Interviewer: The target is a PqqD family peptide modification chaperone from Raineyella: MNVGSDAKENPSCEQLGYRLADGVGAVEVDGIFYVAPVPQGPIRILAGSAAVIWRELITDGSAGTLADRVAGSVGVDVAEVRASVRMFIDELLRDGLLTRR

The starting binder is a nanobody: QVQLVESGGGSVQAGGSLRLSCAASGTVSIIRVVGWFRQAPGKEREGVAALRTRDGTTYYADSVKGRFTVSLDNAKNTVYLQMNSLKPEDTALYYCAAEEFSPFGVFIPENYPYWGQGTQVTVSA

This is the structural model for those sequences.
């Protein structure tokens, strides 16, 4: 049971999440994601650490746990990835590949 | 797509200097990180230096700190690696690589979808 679903302990709008932006397609080939706004956007290639973050993000778009899940996936302390995860999300939002839900 | 072309490699005596260039073409506006890697015979490819294009943040391997400097010329879409105080152990094939979203691990080759052909640097004793 998800404790965060009890609104009494989640008063902040920082519990917002993310989802793939409308009109954006994505495919995975051998651990690499190819993501593009259809039909006019260039194909963007998410490899390595970007693919790791993307996979966690599309699996569960919850903003509050994303950095922890990424850190767990690569076996490091969350402090080592937190800023990079935030920066990556900001880039995706800026580029129109991701939107808040 | 993005294409990368390295230049500036060559032979030099220990203590000398070289400047490598990495010219980018194609959809260059999507590049967020440019990395320099090198591979000596019989060794794994290793990261040397990297630069984030958005804010100019630079990264260096411990073995080259204080000797190498990475920089960007936005007008020419070219990244430079200035290599000073060269040592024989710097001898390697040097690659330029670029990625769109390297949020962590700038020296992980698997983060980079785009690679140049490489330029040879040889440092003699």
């Amino acid at each position: 049971m998800n404790v965060g679903s009890d609104a009494k302990e989640n008063p902040s709008c920082e519990q917002l999440g993310y989802r793939l932006a409308d009109g954006v397609g994505a495919v995975e080939v051998d651990g690499i994601f190819y993501v593009a706004p259809v039909p006019q956007g260039p194909i963007r290639i998410l490899a390595g650490s970007a693919a790791v973050i993307w996979r966690e993000l599309i699996t569960d778009g919850s903003a509050g746990t994303l950095a922890d899940r990424v850190a767990g996936s690569v076996g490091v302390d969350v402090a080592e990835v937190r800023a990079s995860v935030r920066m990556f999300i900001d880039e995706l939002l800026r580029d129109g590949l991701l939107t808040r839900r | 797509q993005v294409q990368l072309v390295e230049s500036g490699g060559g032979s030099v005596q220990a203590g000398g200097s070289l400047r490598l260039s990495c010219a980018a073409s194609g959809t260059v506006s999507i590049i967020r990180v440019v990395g320099w890697f090198r591979q000596a015979p019989g060794k794994e490819r290793e990261g040397v230096a990297a630069l984030r294009t958005r804010d100019g943040t630079t990264y260096y391997a411990d073995s080259v700190k204080g000797r190498f400097t990475v920089s960007l010329d936005n007008a020419k879409n070219t990244v430079y690696l200035q290599m000073n105080s060269l040592k024989p152990e710097d001898t390697a094939l040097y690659y330029c690589a670029a990625e769109e979203f390297s949020p962590f691990g700038v020296f992980i080759p698997e983060n980079y979808p785009y690679w140049g052909q490489g330029t040879q640097v040889t440092v003699s004793a």

Where do they meet?

Designer: At the target's Arg44 to Leu46 strand, the loop after it, and the helices carrying Ser49, Ile53, Val70, Val74 and Val81 to Asp95. The nanobody's CDR3 loop makes most of the contacts, with others from CDR1 and CDR2. Numbering is sequential along each chain and follows no antibody scheme. Every structure and binding effect here is a computational prediction, not a measurement.

Interviewer: Does binding survive F101G intact?

Designer: No, it is predicted to weaken sharply. In CDR3, Phe101 lies against the target's Arg44, Leu46, Phe88, Glu91 and Leu92. With glycine, no reliable binding mode emerges, probably because this largely hydrophobic pocket is left empty.

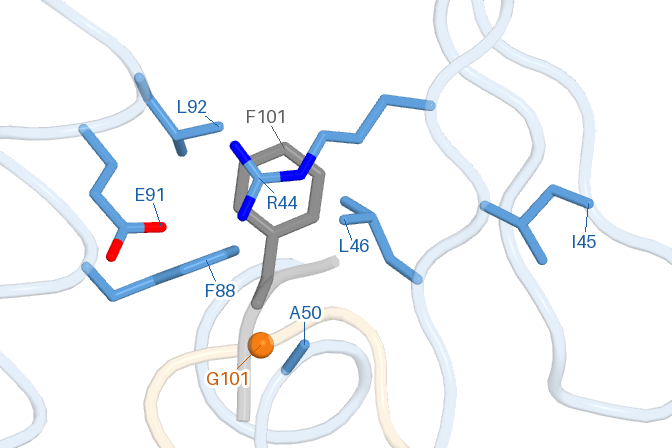
F101G near target Leu46, Phe88 and Leu92, with the old side chain in gray, the new residue in orange and the target in blue. These views use one predicted model apiece and draw its polar contacts as dashes; the discussion ignores those that don't recur across predictions.

Interviewer: How would you describe the impact of F104L?

Designer: Strongly negative, most likely. CDR3's Phe104 nestles among target Ser49, Ile53, Val70, Val74, Val81 and Ser84, and its backbone hydrogen-bonds to Ser49. The mutant cannot be placed with confidence. Leucine is hydrophobic too, but may be too small to replace the ring.

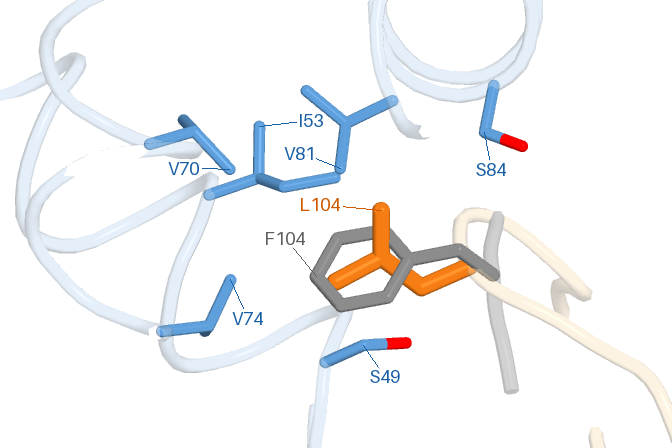
F104L among target Ile53, Val70, Val74 and Val81.

Interviewer: What's the likely effect of S102P+F104M?

Designer: Likely a loss in binding. Binder Ser102 only grazes target Ser49, whereas proline meets Ser84 and Met87. Met104 keeps most of the ring's neighbours but loses the backbone bond to Ser49. The nanobody shifts, gaining some contacts while giving up others, including its Arg32 salt bridge to target Asp95.

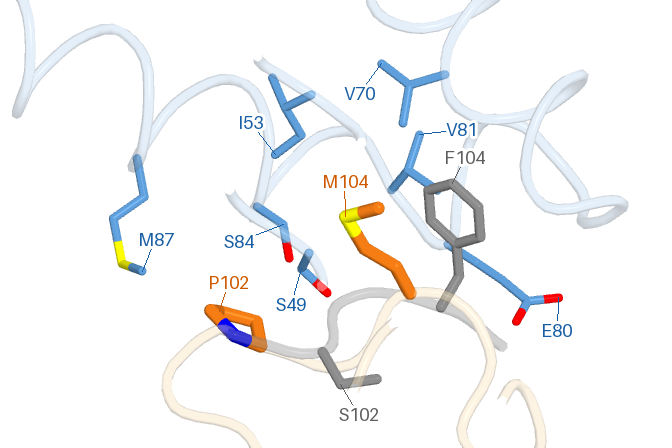
S102P+F104M near target Ile53, Ser84 and Met87, with the old binder laid onto the new pose.

Interviewer: Does the F101L+F104M mutant lose affinity?

Designer: Yes, predicted affinity falls steeply. Both rings leave their hydrophobic pockets, and no dependable complex remains. This mutant alone cannot tell us which substitution costs more.

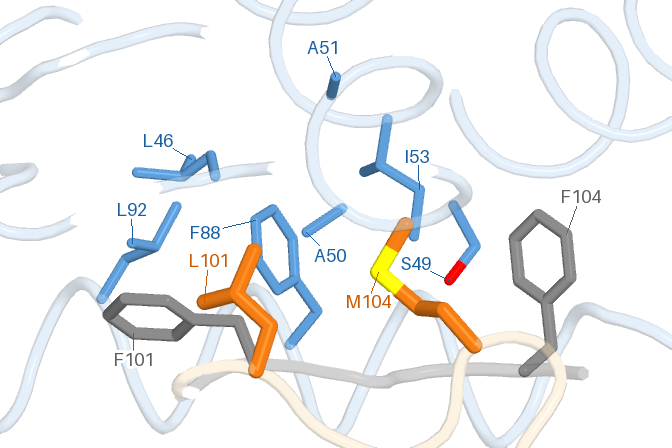
F101L+F104M laid onto the earlier pose, near target Leu46, Ile53 and Phe88.

Interviewer: Does binding survive F104M alone?

Designer: No, it is predicted to weaken greatly, with no credible pose. Flexible methionine seems a poor substitute for a flat ring among the target's valines. The comparison also suggests that S102P softened the damage earlier.

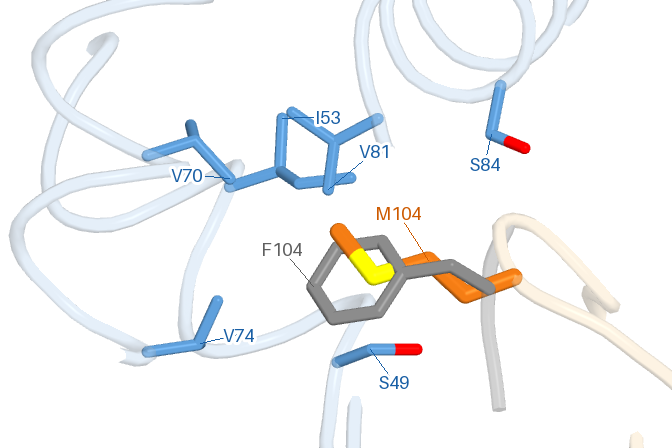
F104M among target Ile53, Val70, Val74 and Val81.

Interviewer: What impact does N111R have?

Designer: Very negative, most likely. Asn111 in CDR3 hydrogen-bonds to both the backbone and side chain of target Ser49. Arginine leaves the placement uncertain, and is probably too long to reproduce those close bonds.

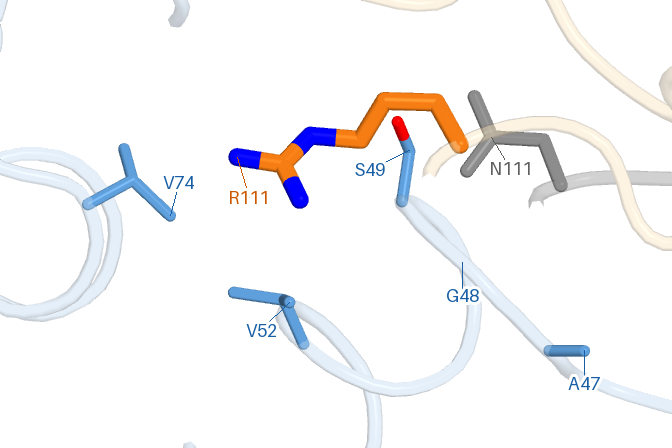
N111R beside target Ala47, Gly48 and Ser49.

Interviewer: What should we expect from I30V+N111Y?

Designer: Likely weaker binding. In CDR1, valine touches target Arg44 as isoleucine did. Tyr111 rests on target Gly48 and Ser49 without asparagine's hydrogen bonds, and binder Glu110 loses its backbone bond to Gly48. I suspect the missing Ser49 bonds, though neither mutation is isolated.

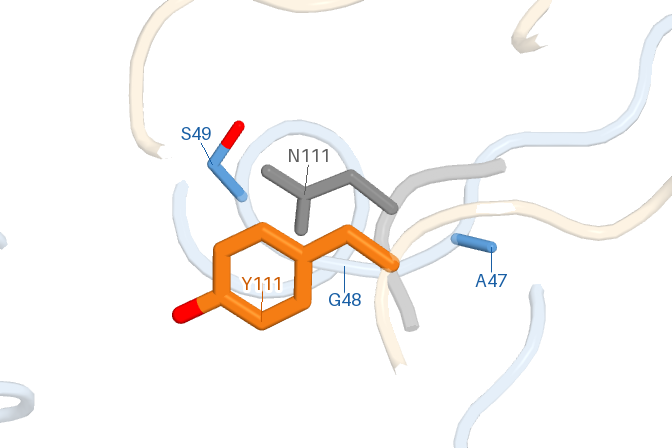
N111Y beside target Ala47, Gly48 and Ser49.

Interviewer: Does I30F+P103A lose affinity?

Designer: No, it gains predicted affinity and becomes the current lead. Phe30 reaches target Pro42 as well as Arg44. In CDR3, Ala103 keeps proline's contacts with target Ser49 and Ala50 but releases Ile53, Ser84 and Phe88. Its neighbour Ser102 now touches target Met87 and hydrogen-bonds to Glu91. The larger CDR1 side chain, a freer CDR3 backbone, or both could be responsible.

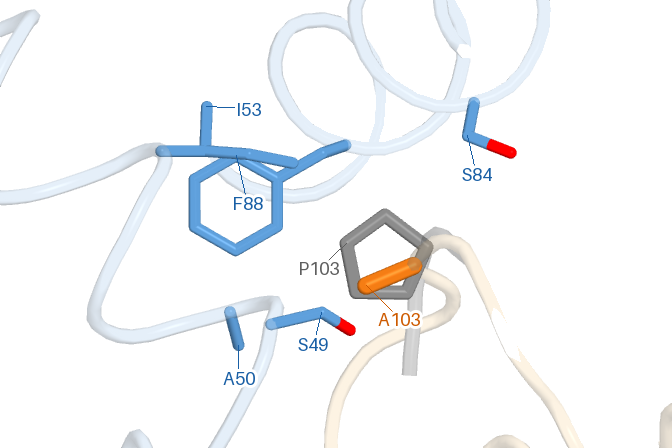
P103A near target Ser49, Ala50 and Phe88.

Interviewer: Does that lead's binding survive F30Y+E100W?

Designer: No, a large drop is predicted. Tyr30 retains the contacts with target Pro42 and Arg44. In CDR3, Trp100 still touches Arg44 but lacks glutamate's salt bridge. Tryptophan's bulk may be awkward here, though the contacts don't explain so large a loss.

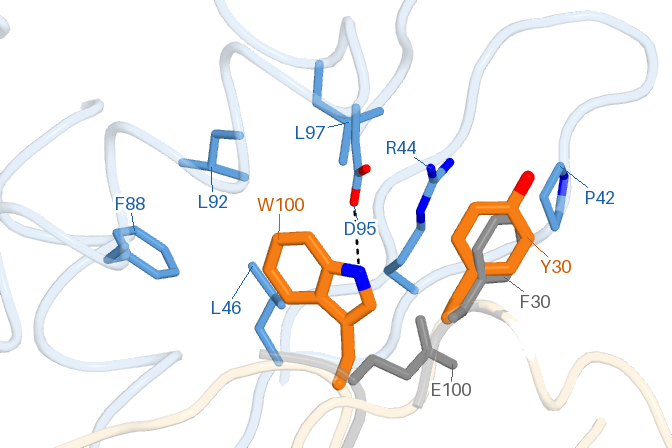
F30Y+E100W near target Pro42, Arg44 and Leu46.

Interviewer: How would you describe the impact of F30E+F104L?

Designer: Severely negative, most likely, with no trustworthy pose. One mutation removes the ring lying on target Pro42 and Arg44, the other the ring among the valines. F104L was already damaging alone, so glutamate's share is unclear.

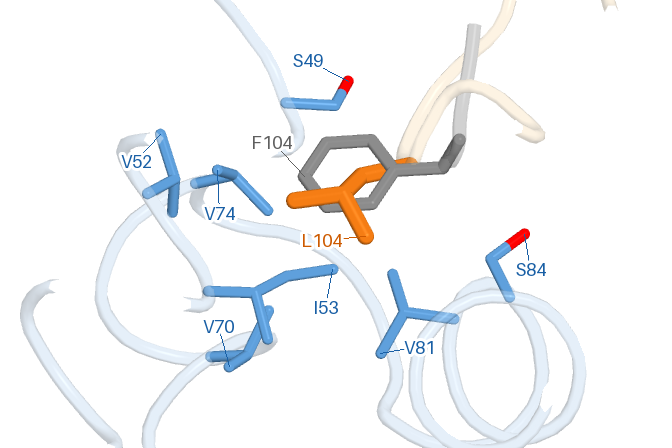
F104L among target Val52, Ile53, Val70 and Val81.

Interviewer: What's the likely effect of F101Y+N111K?

Designer: Likely a major loss, and the binding mode becomes uncertain. Tyrosine brings a hydroxyl to the pocket lined by target Leu46, Phe88, Leu92 and Leu97, while lysine probably cannot copy asparagine's bonds to Ser49. Either could be costly.

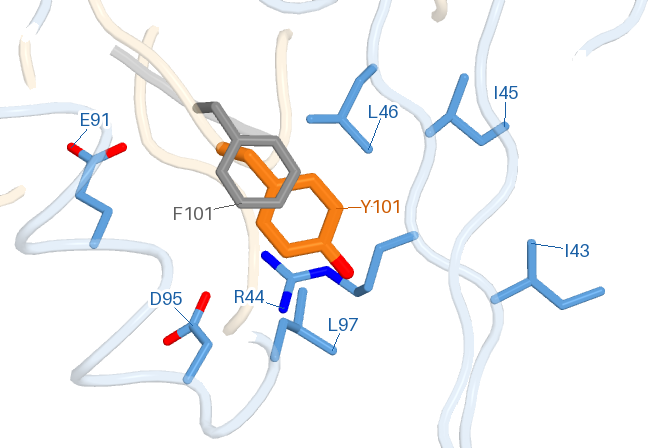
F101Y laid onto the earlier pose, near target Arg44, Leu46 and Leu97.

Interviewer: Does E100Q+Y114F lose affinity?

Designer: No, predicted affinity rises, making this the current lead. Gln100 stays against target Arg44, trading the salt bridge for a hydrogen bond to the Ile45 backbone. At the end of CDR3, Phe114 touches Ile45 just as tyrosine did. The credit can't be divided, but the salt bridge looks dispensable.

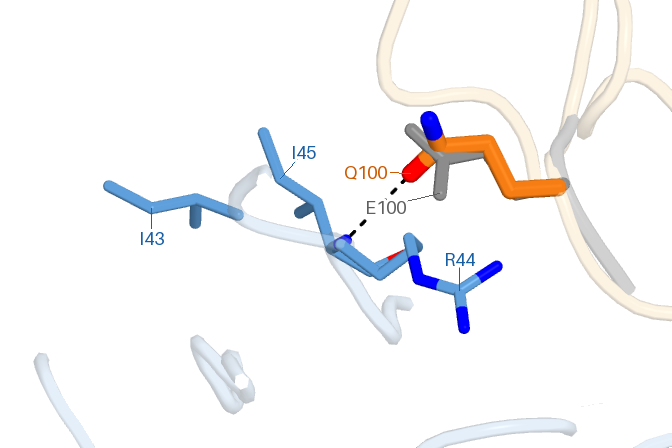
E100Q beside target Ile43, Arg44 and Ile45.

Interviewer: Does binding survive E99N intact?

Designer: Yes, and it is predicted to improve, so E99N joins the current lead. Neither residue at this CDR3 position touches the target consistently, and binder Glu110 loses its backbone bond to target Gly48. The contacts don't explain the gain.

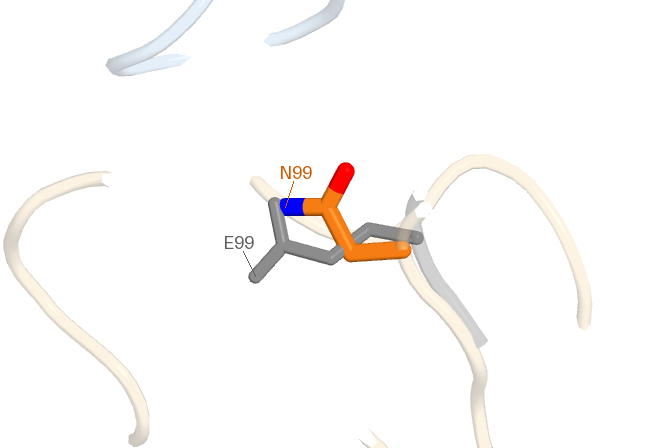
E99N, with no target residue close enough to draw.

Interviewer: What impact does A103S+P113A have?

Designer: Negligible, most likely, so the current lead stands. Ala103 touches target Ser49, whereas serine hydrogen-bonds to Glu91 and the backbones of Met87 and Phe88. Ala113 keeps proline's contact with target Ile45. Other contacts come and go, with binder Phe101 exchanging target Leu92 for Glu91, so gains and losses may cancel.

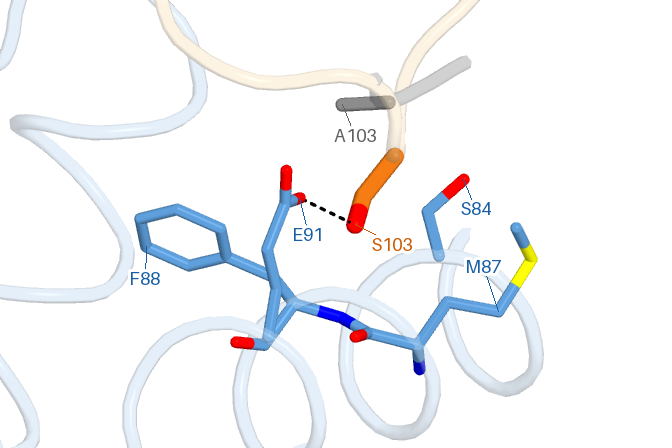
A103S near target Met87, Phe88 and Glu91, with the old binder laid onto the new pose.

Interviewer: What should we expect from F104Y+F114M?

Designer: Likely a heavy loss, without a convincing complex. Tyrosine keeps the ring at 104, but its hydroxyl may be unwelcome among the target's valines. Methionine also replaces the ring resting on target Ile45, so the cause isn't isolated.

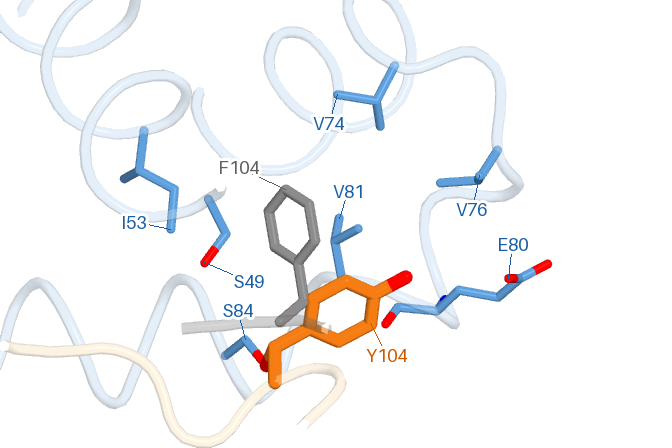
F104Y near target Ile53, Val74, Val76 and Val81.

Interviewer: Does the F101K mutant lose affinity?

Designer: Yes, the computed loss is large, and no reliable pose remains. Lysine presumably pays heavily for bringing a charge into the greasy pocket that Phe101 fills, beside the target's positive Arg44.

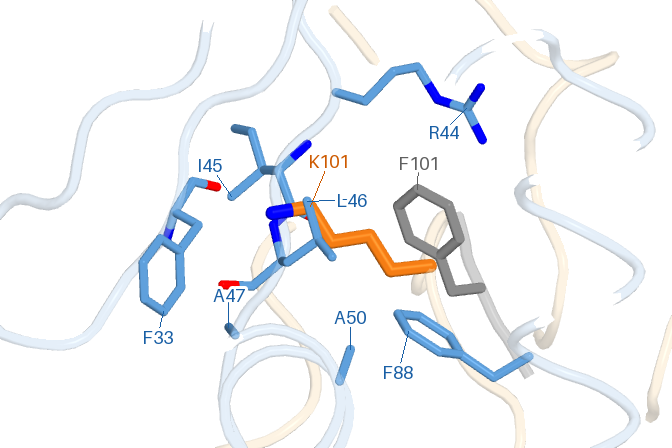
F101K laid onto the earlier pose, near target Arg44, Leu46 and Phe88.

Interviewer: Does binding survive F30N+Q100G?

Designer: Yes, it is predicted to stay about the same, and the current lead is kept. Asn30 touches target Arg44 but no longer Pro42. Gly100 gives up glutamine's packing against Arg44 while keeping its backbone hydrogen bond there. Neither original side chain appears essential.

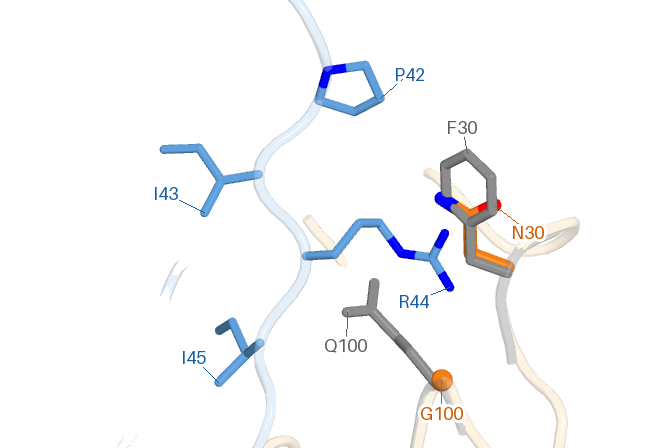
F30N+Q100G near target Pro42, Arg44 and Ile45.

Interviewer: Which design comes out best overall?

Designer: The one carrying I30F+E99N+E100Q+P103A+Y114F. It is predicted to bind far better than the start, with a confidently modelled interface. Its sequence is: QVQLVESGGGSVQAGGSLRLSCAASGTVSFIRVVGWFRQAPGKEREGVAALRTRDGTTYYADSVKGRFTVSLDNAKNTVYLQMNSLKPEDTALYYCAANQFSAFGVFIPENYPFWGQGTQVTVSA

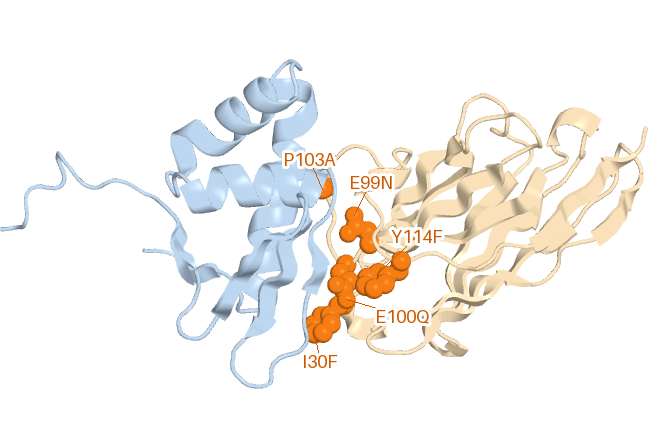
The final complex, with the target pale blue, the binder pale orange and the side chains changed from the start as orange spheres.

Interviewer: So what does this target want from a binder?

Designer: The predictions favor two phenylalanine anchors in CDR3: Phe101 against target Leu46, Phe88, Leu92 and Leu97, and Phe104 against Ile53, Val70, Val74 and Val81. They also favor a short amide, Asn111, hydrogen-bonded to target Ser49. Every mutant that alters one of these three fares worse, so avoid shrinking the rings, making them polar, or lengthening residue 111.

Around that core there is more freedom. The predictions favor neutral Asn99, Phe30 together with Ala103, and Gln100 together with Phe114. Smaller residues at 30 and 100 are tolerated as a pair, but the bulkier combination of Tyr30 and Trp100 is best avoided.